# Reading a Nanobody Interface on a Winged Helix-Turn-Helix Domain

One acidic residue stands out on this target: an aspartate at the end of a helix, which all three binding loops of the starting nanobody reached at once. The target is a winged helix-turn-helix domain-containing protein from Burkholderiaceae, a fold best known for binding DNA.

Target sequence: MTQTQVLLKHLRKAGSITQREALLDHGVQSLTRRITELRDAGFNIHSSMRAHPVTGQRYCRYILGTPEKL

Starting nanobody: EVQLVESGGGLVQTGGSLRLSCTASGSTSRVNGMGWYRQVPGTQYELVAGIASSGTAVYEDSVKGRFTISRDNAKNTLYLQMNSLKPEDTGMYYCAGRDSGNRLLSWGQGTQVTVSS

Computed backbone of the complex, before any changes:
Amino acid sequence: MTQTQVLLKHLRKAGSITQREALLDHGVQSLTRRITELRDAGFNIHSSMRAHPVTGQRYCRYILGTPEKL
Amino acid sequence: EVQLVESGGGLVQTGGSLRLSCTASGSTSRVNGMGWYRQVPGTQYELVAGIASSGTAVYEDSVKGRFTISRDNAKNTLYLQMNSLKPEDTGMYYCAGRDSGNRLLSWGQGTQVTVSS
Repeated sequence: MTQTQVLLKHLRKAGSITQREALLDHGVQSLTRRITELRDAGFNIHSSMRAHPVTGQRYCRYILGTPEKL
Repeated sequence: EVQLVESGGGLVQTGGSLRLSCTASGSTSRVNGMGWYRQVPGTQYELVAGIASSGTAVYEDSVKGRFTISRDNAKNTLYLQMNSLKPEDTGMYYCAGRDSGNRLLSWGQGTQVTVSS
């Protein structure tokens, strides 16, 4: 199973993912590249910029949306 | 403008195989990723398989291991090899292309796949 296919499986189950989750749960180093591949392939994925409530560190949460209508 | 034409659908028995083709014409340099969608009438469209501009293929769980998406850039043609077909694979299959911003550029009129038991 490719890293991109692994991340799709995660998104189907959890609805979203961050870079930290991708690394810790799946060993995936380049989440943004995998997300680009999923978007190219036709998956509707939104970016949500967040800030850590304690540290203030900014990060992106990628959210799997509903399929685009044809 | 980009135009997409699907072909290769038909009637096949359970366990059979079909190969769908989708040929792009017009402003084909605008096409980034491509994918196959299917619909049983009265239901929502389902992305079956997609291929990124990098060549990475992604599959819906229900078809993984049975379907193979591929692309011949020299011929501007997208393929879907469908093996071990099941009645639940029955539907109208559409090819779609997207630009580098992931905006839908075009989709075809569809090709019917019917799998009999």

Residues are numbered sequentially along each chain, not by an antibody scheme. Nothing was measured in a laboratory: the structures, and the verdict on each edit, came from a structure prediction model's judgement of the interface.

The aspartate is target Asp40. In the starting model, binder Asn32 (CDR1), Ser53 (CDR2) and Asn102 (CDR3) all hydrogen-bonded to it, Asn102 through the aspartate's backbone. Nearby, Ser54 and Thr56 hydrogen-bonded to target Glu37. At the far edge, binder Tyr37, Tyr45, Tyr94 and Leu104 gathered around target Leu70. Two salt bridges, Glu60 to target Arg12 and Arg98 to target Glu68, completed the picture. Each step below edited the running best, the strongest design so far.

## The CDR3 arm over Gly42, Glu68 and Leu70

The first step paired Arg98→Ser with Leu104→Arg. Arg98 lay against target Gly42 and formed the salt bridge with Glu68, while Leu104 rested on Leu70. With both edits, the binder was predicted to bind the target more loosely, and the running best stayed as it was. The model gave no reliable placement for either new side chain. Serine cannot carry arginine's charge, and arginine is a poor match for greasy Leu70, so either edit may have hurt; the pair cannot say which.

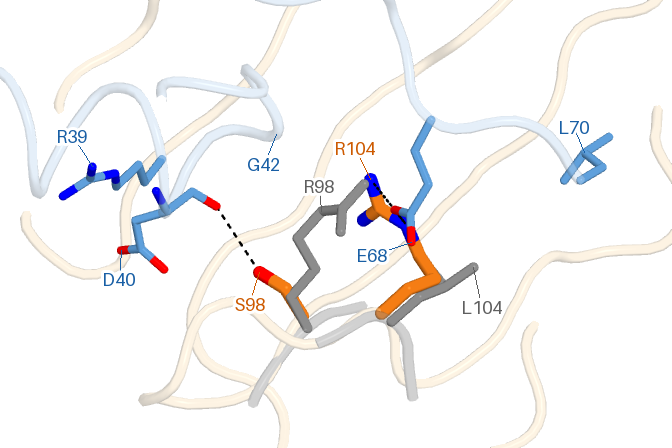
Arg98→Ser and Leu104→Arg, old side chains in gray, new ones in orange, with target Arg39, Asp40, Gly42, Glu68 and Leu70 in blue. Here and below, any dashes link polar atoms that lie close in one sampled model; the description keeps to bonds found in a majority of the models.

The next step took position 98 alone, with Arg98→His in place of the same salt bridge and Gly42 contact. Predicted binding went down, by a large margin, and the edit was dropped. The histidine's contacts could not be read with confidence. A likely factor is that histidine is shorter than arginine and mostly uncharged at neutral pH, a weaker partner for Glu68.

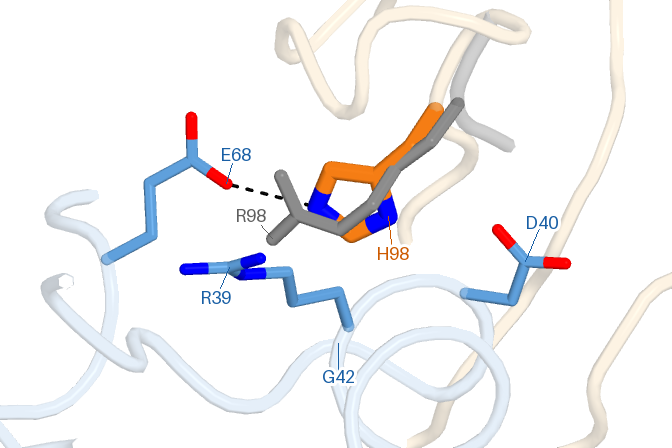
Arg98→His, with target Arg39, Asp40, Gly42 and Glu68.

## The outer strand of CDR2, beside Gln5

Tyr59→Phe removed a single hydroxyl. Tyr59 met target Gln5 through a backbone hydrogen bond, which does not depend on the side chain. Against the running best, the variant's predicted affinity was lower, so Tyr59 stayed. The bond to Gln5 survived, and binder Tyr37 even gained a hydrogen bond to the backbone of Gly42. The contacts therefore do not explain the drop.

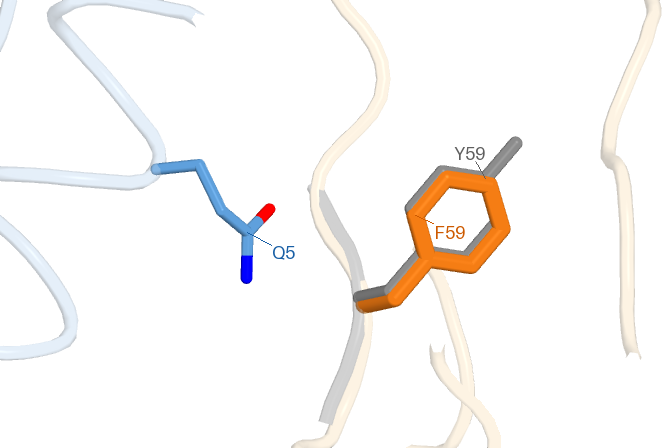
Tyr59→Phe beside target Gln5.

## The inner floor of CDR1 and CDR2

Gly33→Ser and Ile51→Leu were made together. Both old residues sat at the margin of the interface, Gly33 grazing Asp40 and Ile51 lightly touching Asp40 and Ala41. Scoring suggested poorer binding to the target, and neither edit was kept. No trustworthy pose emerged for the new residues. Added bulk at Gly33 may have crowded the approach to Asp40, though the pairing leaves this open.

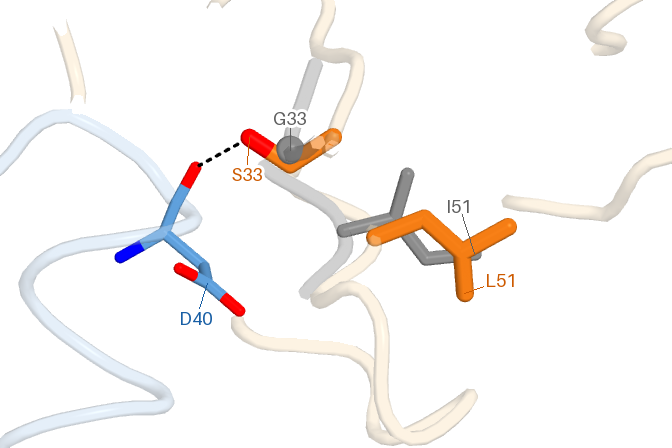
Gly33→Ser from the Gly33→Ser, Ile51→Leu pair, near target Asp40.

## The CDR2 tip against Thr4, Glu37 and Ala41

Thr56 packed on target Thr4 and Glu37 and hydrogen-bonded to Glu37. The edit was Thr56→Ile, similar in shape but without the hydroxyl. Bearing it, the binder was predicted to bind less strongly, and threonine was retained. Isoleucine still packed on both target residues but lost the hydrogen bond. The backbone bond from Ser53 to Asp40 and the Ser54 bond to Glu37 also disappeared. Isoleucine's lack of a polar group probably contributed.

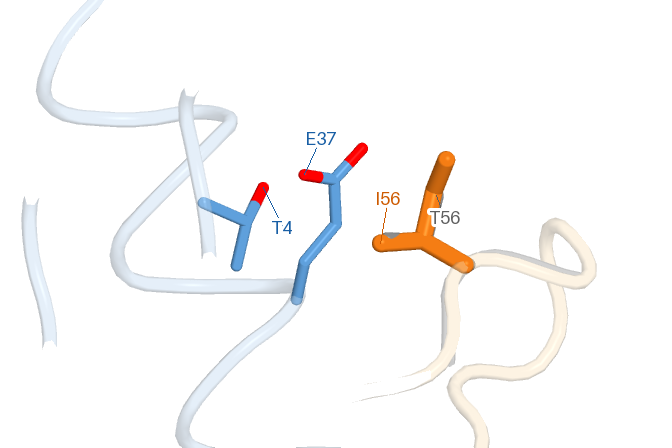
Thr56→Ile against target Thr4 and Glu37.

Gly50→Phe put a large aromatic ring where glycine had only brushed target Ala41. The model called for much looser binding, and the running best was unchanged. The new ring had no dependable position. Its size is the likeliest problem, since glycine there leaves little sign of spare room.

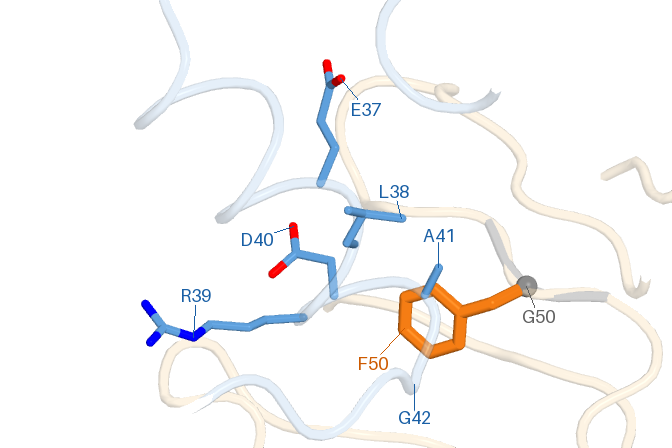
Gly50→Phe, laid onto the earlier design's pose, with target Glu37, Leu38, Arg39, Asp40, Ala41 and Gly42.

Position 56 came up again with Thr56→Ser, which keeps the hydroxyl and drops the methyl group. The old threonine's contacts were as before: packing on Thr4 and Glu37, plus the bond to Glu37. Predicted binding fell sharply, and the edit was set aside. Serine's contacts could not be resolved. Read beside the isoleucine result, this suggests that threonine's small greasy part and its hydroxyl both matter.

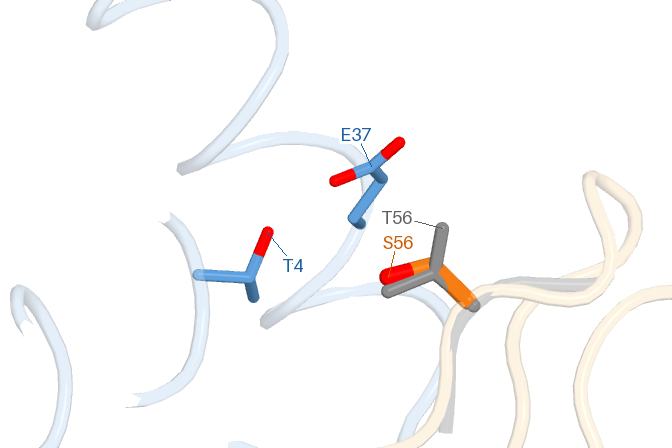
Thr56→Ser against target Thr4 and Glu37.

## CDR3 across Arg39, Asp40 and Leu70

Asn102→Tyr exchanged a small polar side chain for a large aromatic one. Asn102 had packed on target Arg39 and hydrogen-bonded to the backbone of Asp40. The variant's predicted affinity was higher than that of the running best, and Tyr102 was carried forward. The tyrosine packed on Thr36, Arg39 and Asp40, while Asn32 lost its hydrogen bond to Asp40. The broader contact surface of the ring plausibly outweighed the lost bonds.

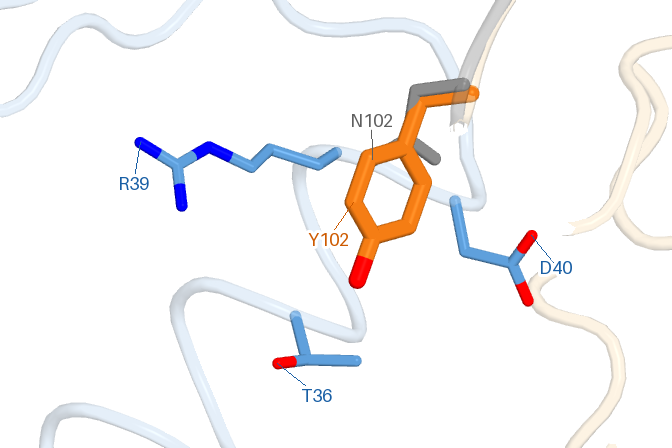
Asn102→Tyr over target Thr36, Arg39 and Asp40.

Leu104→Ala then tested the contact with Leu70 by itself. Scoring suggested poorer binding, so Leu104 remained. Alanine made only slight contact with Glu68. Tyr37 also lost its packing on Leu70, and Val58 its packing on Ala41. Alanine is probably too small to fill the greasy space beside Leu70.

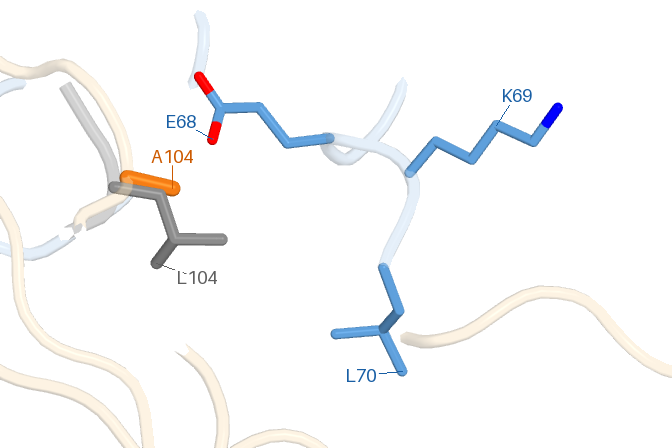
Leu104→Ala near target Glu68, Lys69 and Leu70.

## Small residues facing Glu37 and Asp40

Ala52 packed on target Glu37 and Asp40. Ala52→His placed a larger, polar ring between these two acids. With it, the binder was predicted to bind far less strongly, and alanine stayed. The histidine had no reliable pose. Size is the simplest explanation: the ring may not fit where a methyl group did.

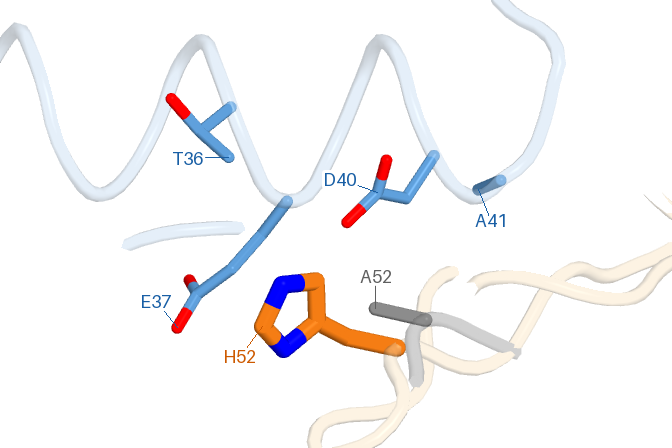
Ala52→His beside target Thr36, Glu37, Asp40 and Ala41.

Gly33, which in the running best made a backbone hydrogen bond to Asp40, was edited alone as Gly33→Pro. Much looser binding was predicted, and glycine was kept. The proline could not be placed with confidence. Being bulkier and more rigid than glycine, it probably disturbed the close approach to Asp40.

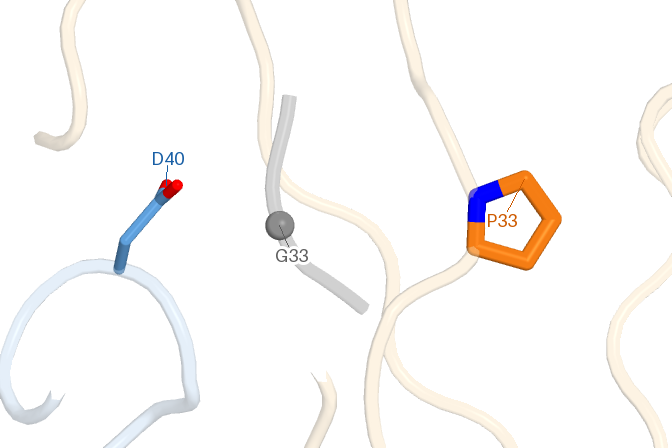
Gly33→Pro, laid onto the earlier design's pose, near target Asp40.

## CDR2 and CDR3 together, from Glu37 to Leu70

Ser54→Lys and Leu104→Phe arrived as a pair. Ser54 hydrogen-bonded to Glu37, and Leu104 packed on Leu70. Predicted binding went down steeply, and both edits were discarded. Neither new residue had readable contacts. Lysine's opposite charge to Glu37 and phenylalanine's greasy ring did not rescue the pair, but the blame cannot be divided between them.

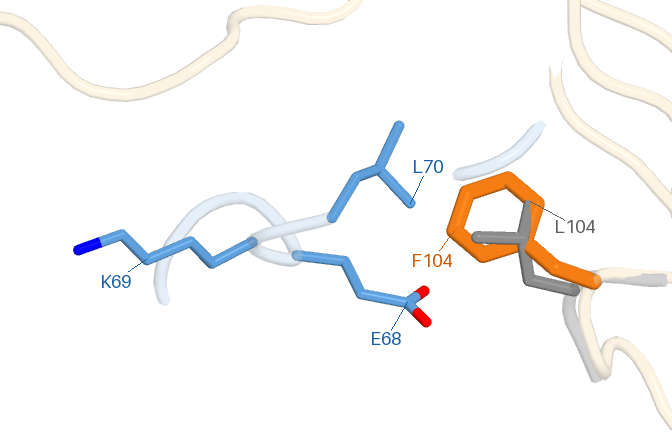
Leu104→Phe from the Ser54→Lys, Leu104→Phe pair, near target Glu68, Lys69 and Leu70.

## The greasy pocket and the CDR2 strand

Val58 packed on target Leu8, Leu38, Ala41 and Phe43, a largely greasy pocket. Val58→Lys brought in a long, charged side chain. Its predicted affinity was far lower than the running best's, and valine held its place. The model offered no confident lysine pose. A positive charge is probably costly to bury among such neighbors.

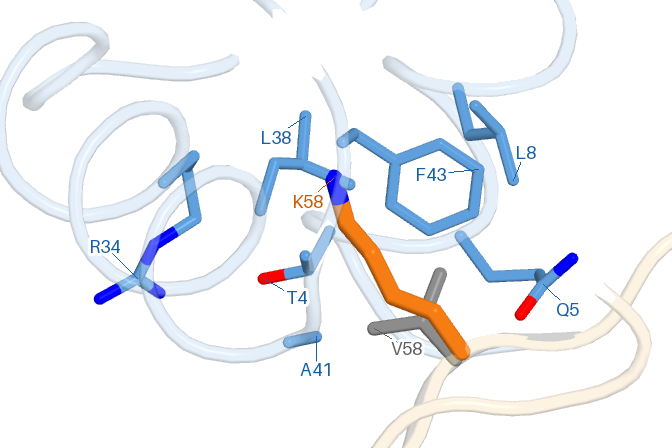
Val58→Lys, laid onto the earlier design's pose, with target Thr4, Gln5, Leu8, Arg34, Leu38, Ala41 and Phe43.

Met34→Ile was combined with Tyr59→Phe, the latter now on a binder carrying Tyr102. Met34 lightly touched Asp40 and Ala41, and Tyr59 kept its backbone bond to Gln5. Scoring suggested better binding, and both edits joined the running best. Ile34 and Phe59 reproduced the old contacts, while Val58 lost its packing on Ala41. The contacts give no reason for the gain, and the pair does not show which edit, or which change of context, produced it.

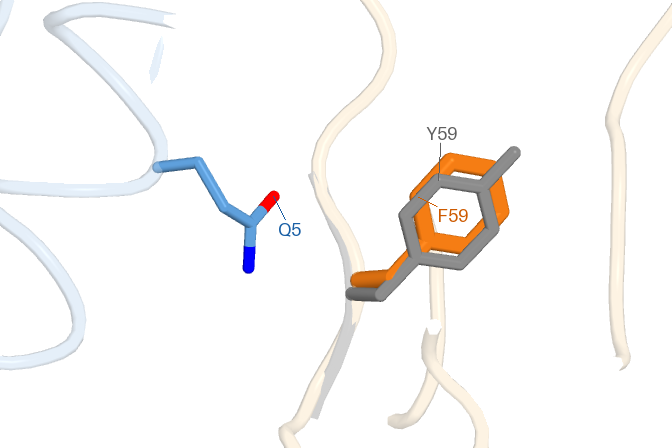
Tyr59→Phe from the Met34→Ile, Tyr59→Phe pair, beside target Gln5.

## CDR2 at Ala52 again

Ala52→Pro replaced the alanine packed on Glu37 and Asp40 with a rigid ring. The resulting binder was predicted to bind much less strongly, and Ala52 stayed. Proline's contacts were unclear. Like histidine, it is larger than alanine, which again fits a tight space.

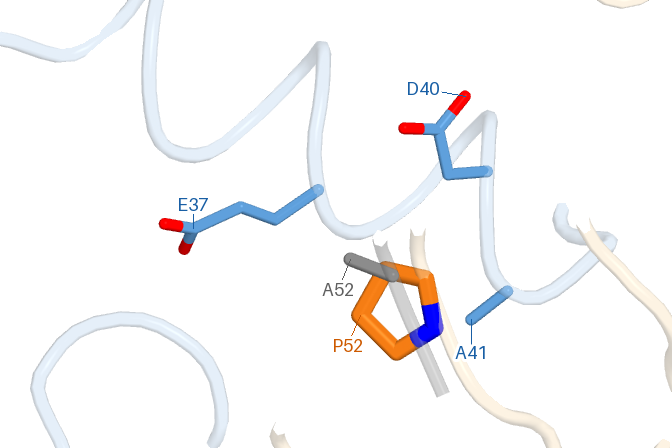
Ala52→Pro beside target Glu37, Asp40 and Ala41.

## CDR3 from Glu68 back to Asp40

Arg98→Ile traded the arginine, with its Glu68 salt bridge and Gly42 contact, for a greasy side chain. The binder was predicted to hold the target far more loosely, and arginine remained. No dependable isoleucine pose was found. Isoleucine has no charge to offer Glu68, a probable part of the loss.

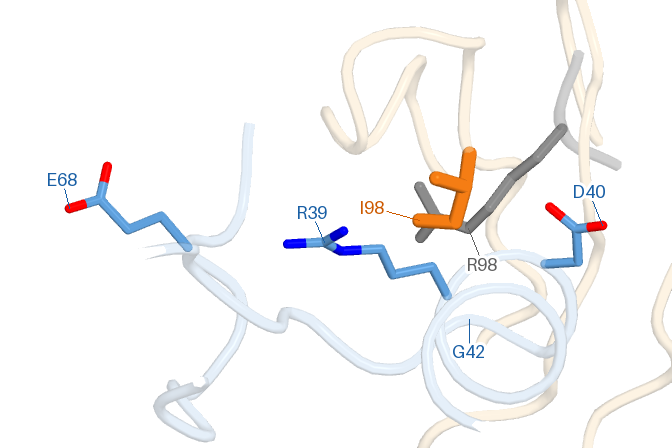
Arg98→Ile, with target Arg39, Asp40, Gly42 and Glu68.

Tyr102→His changed one aromatic ring for a smaller, more polar one. In the running best, Tyr102 packed on Arg39 and Asp40. Predicted binding went up, and His102 was carried forward. Histidine kept both packing contacts and added a hydrogen bond to Asp40, which may explain the gain.

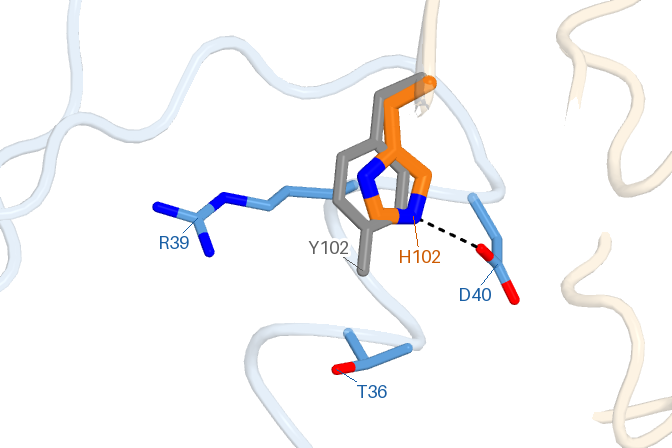
Tyr102→His over target Thr36, Arg39 and Asp40.

Arg98→Lys preserved the positive charge at the site of the Glu68 salt bridge and Gly42 contact. Its predicted affinity was far lower than the running best's, and Arg98 was retained. Lysine still formed the salt bridge and packed on Gly42, and Val58 regained contact with Ala41. The listed contacts do not account for the loss; they show only that keeping the charge was not enough.

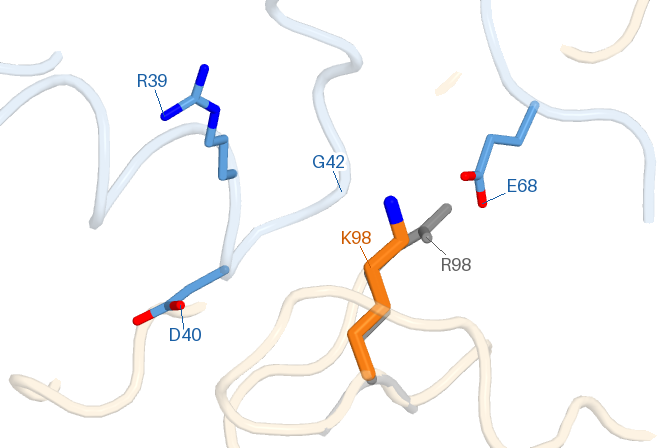
Arg98→Lys, with target Arg39, Asp40, Gly42 and Glu68.

## The design at the end

The overall best was the binder with His102, Ile34 and Phe59, predicted to bind far better than the starting design. Its modelled interface was confident, and Asn32 again hydrogen-bonded to Asp40.

Final nanobody: EVQLVESGGGLVQTGGSLRLSCTASGSTSRVNGIGWYRQVPGTQYELVAGIASSGTAVFEDSVKGRFTISRDNAKNTLYLQMNSLKPEDTGMYYCAGRDSGHRLLSWGQGTQVTVSS

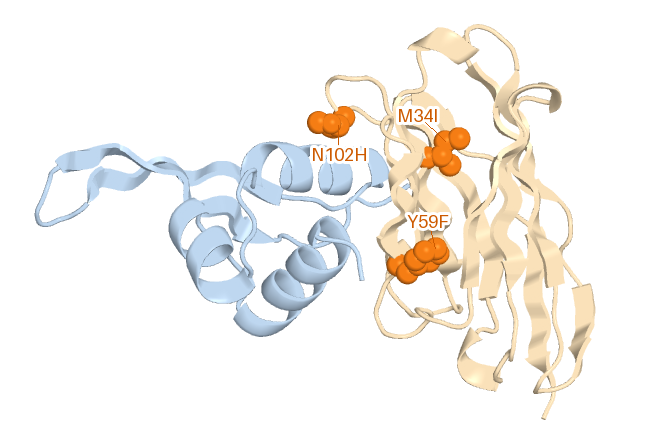
The whole final complex, target in pale blue and binder in pale orange, with the side chains that differ from the start as orange spheres.

## What this target asks of a binder

The predictions favor a ring at binder position 102, over target Arg39 and Asp40. Tyrosine scored above asparagine, and histidine, which combines a ring with a hydrogen bond to Asp40, scored above tyrosine.

At position 98, facing Glu68 and Gly42, they favor arginine specifically. Histidine, isoleucine and even lysine fell far behind, and serine fared worse within a pair.

Beside Leu70, leucine at 104 is the safest choice. Alanine alone was worse; arginine and phenylalanine failed only in pairs, so their own effects remain uncertain. Position 58 faces a greasy pocket and suits valine, with lysine strongly disfavored.

Near Glu37 and Asp40, small residues are favored: alanine at 52, and glycine at 33 and 50. Threonine at 56 appears to need both its methyl group and its hydroxyl. Lysine at 54 is doubtful, having been tried only alongside another edit.

Ile34 with Phe59 is favored as a pair in the Tyr102 background. Phe59 alone looked worse on the starting design, so it should not be treated as a general improvement. The broader lesson is to match charge, grease and size to each patch, and to retest an edit when its surroundings change.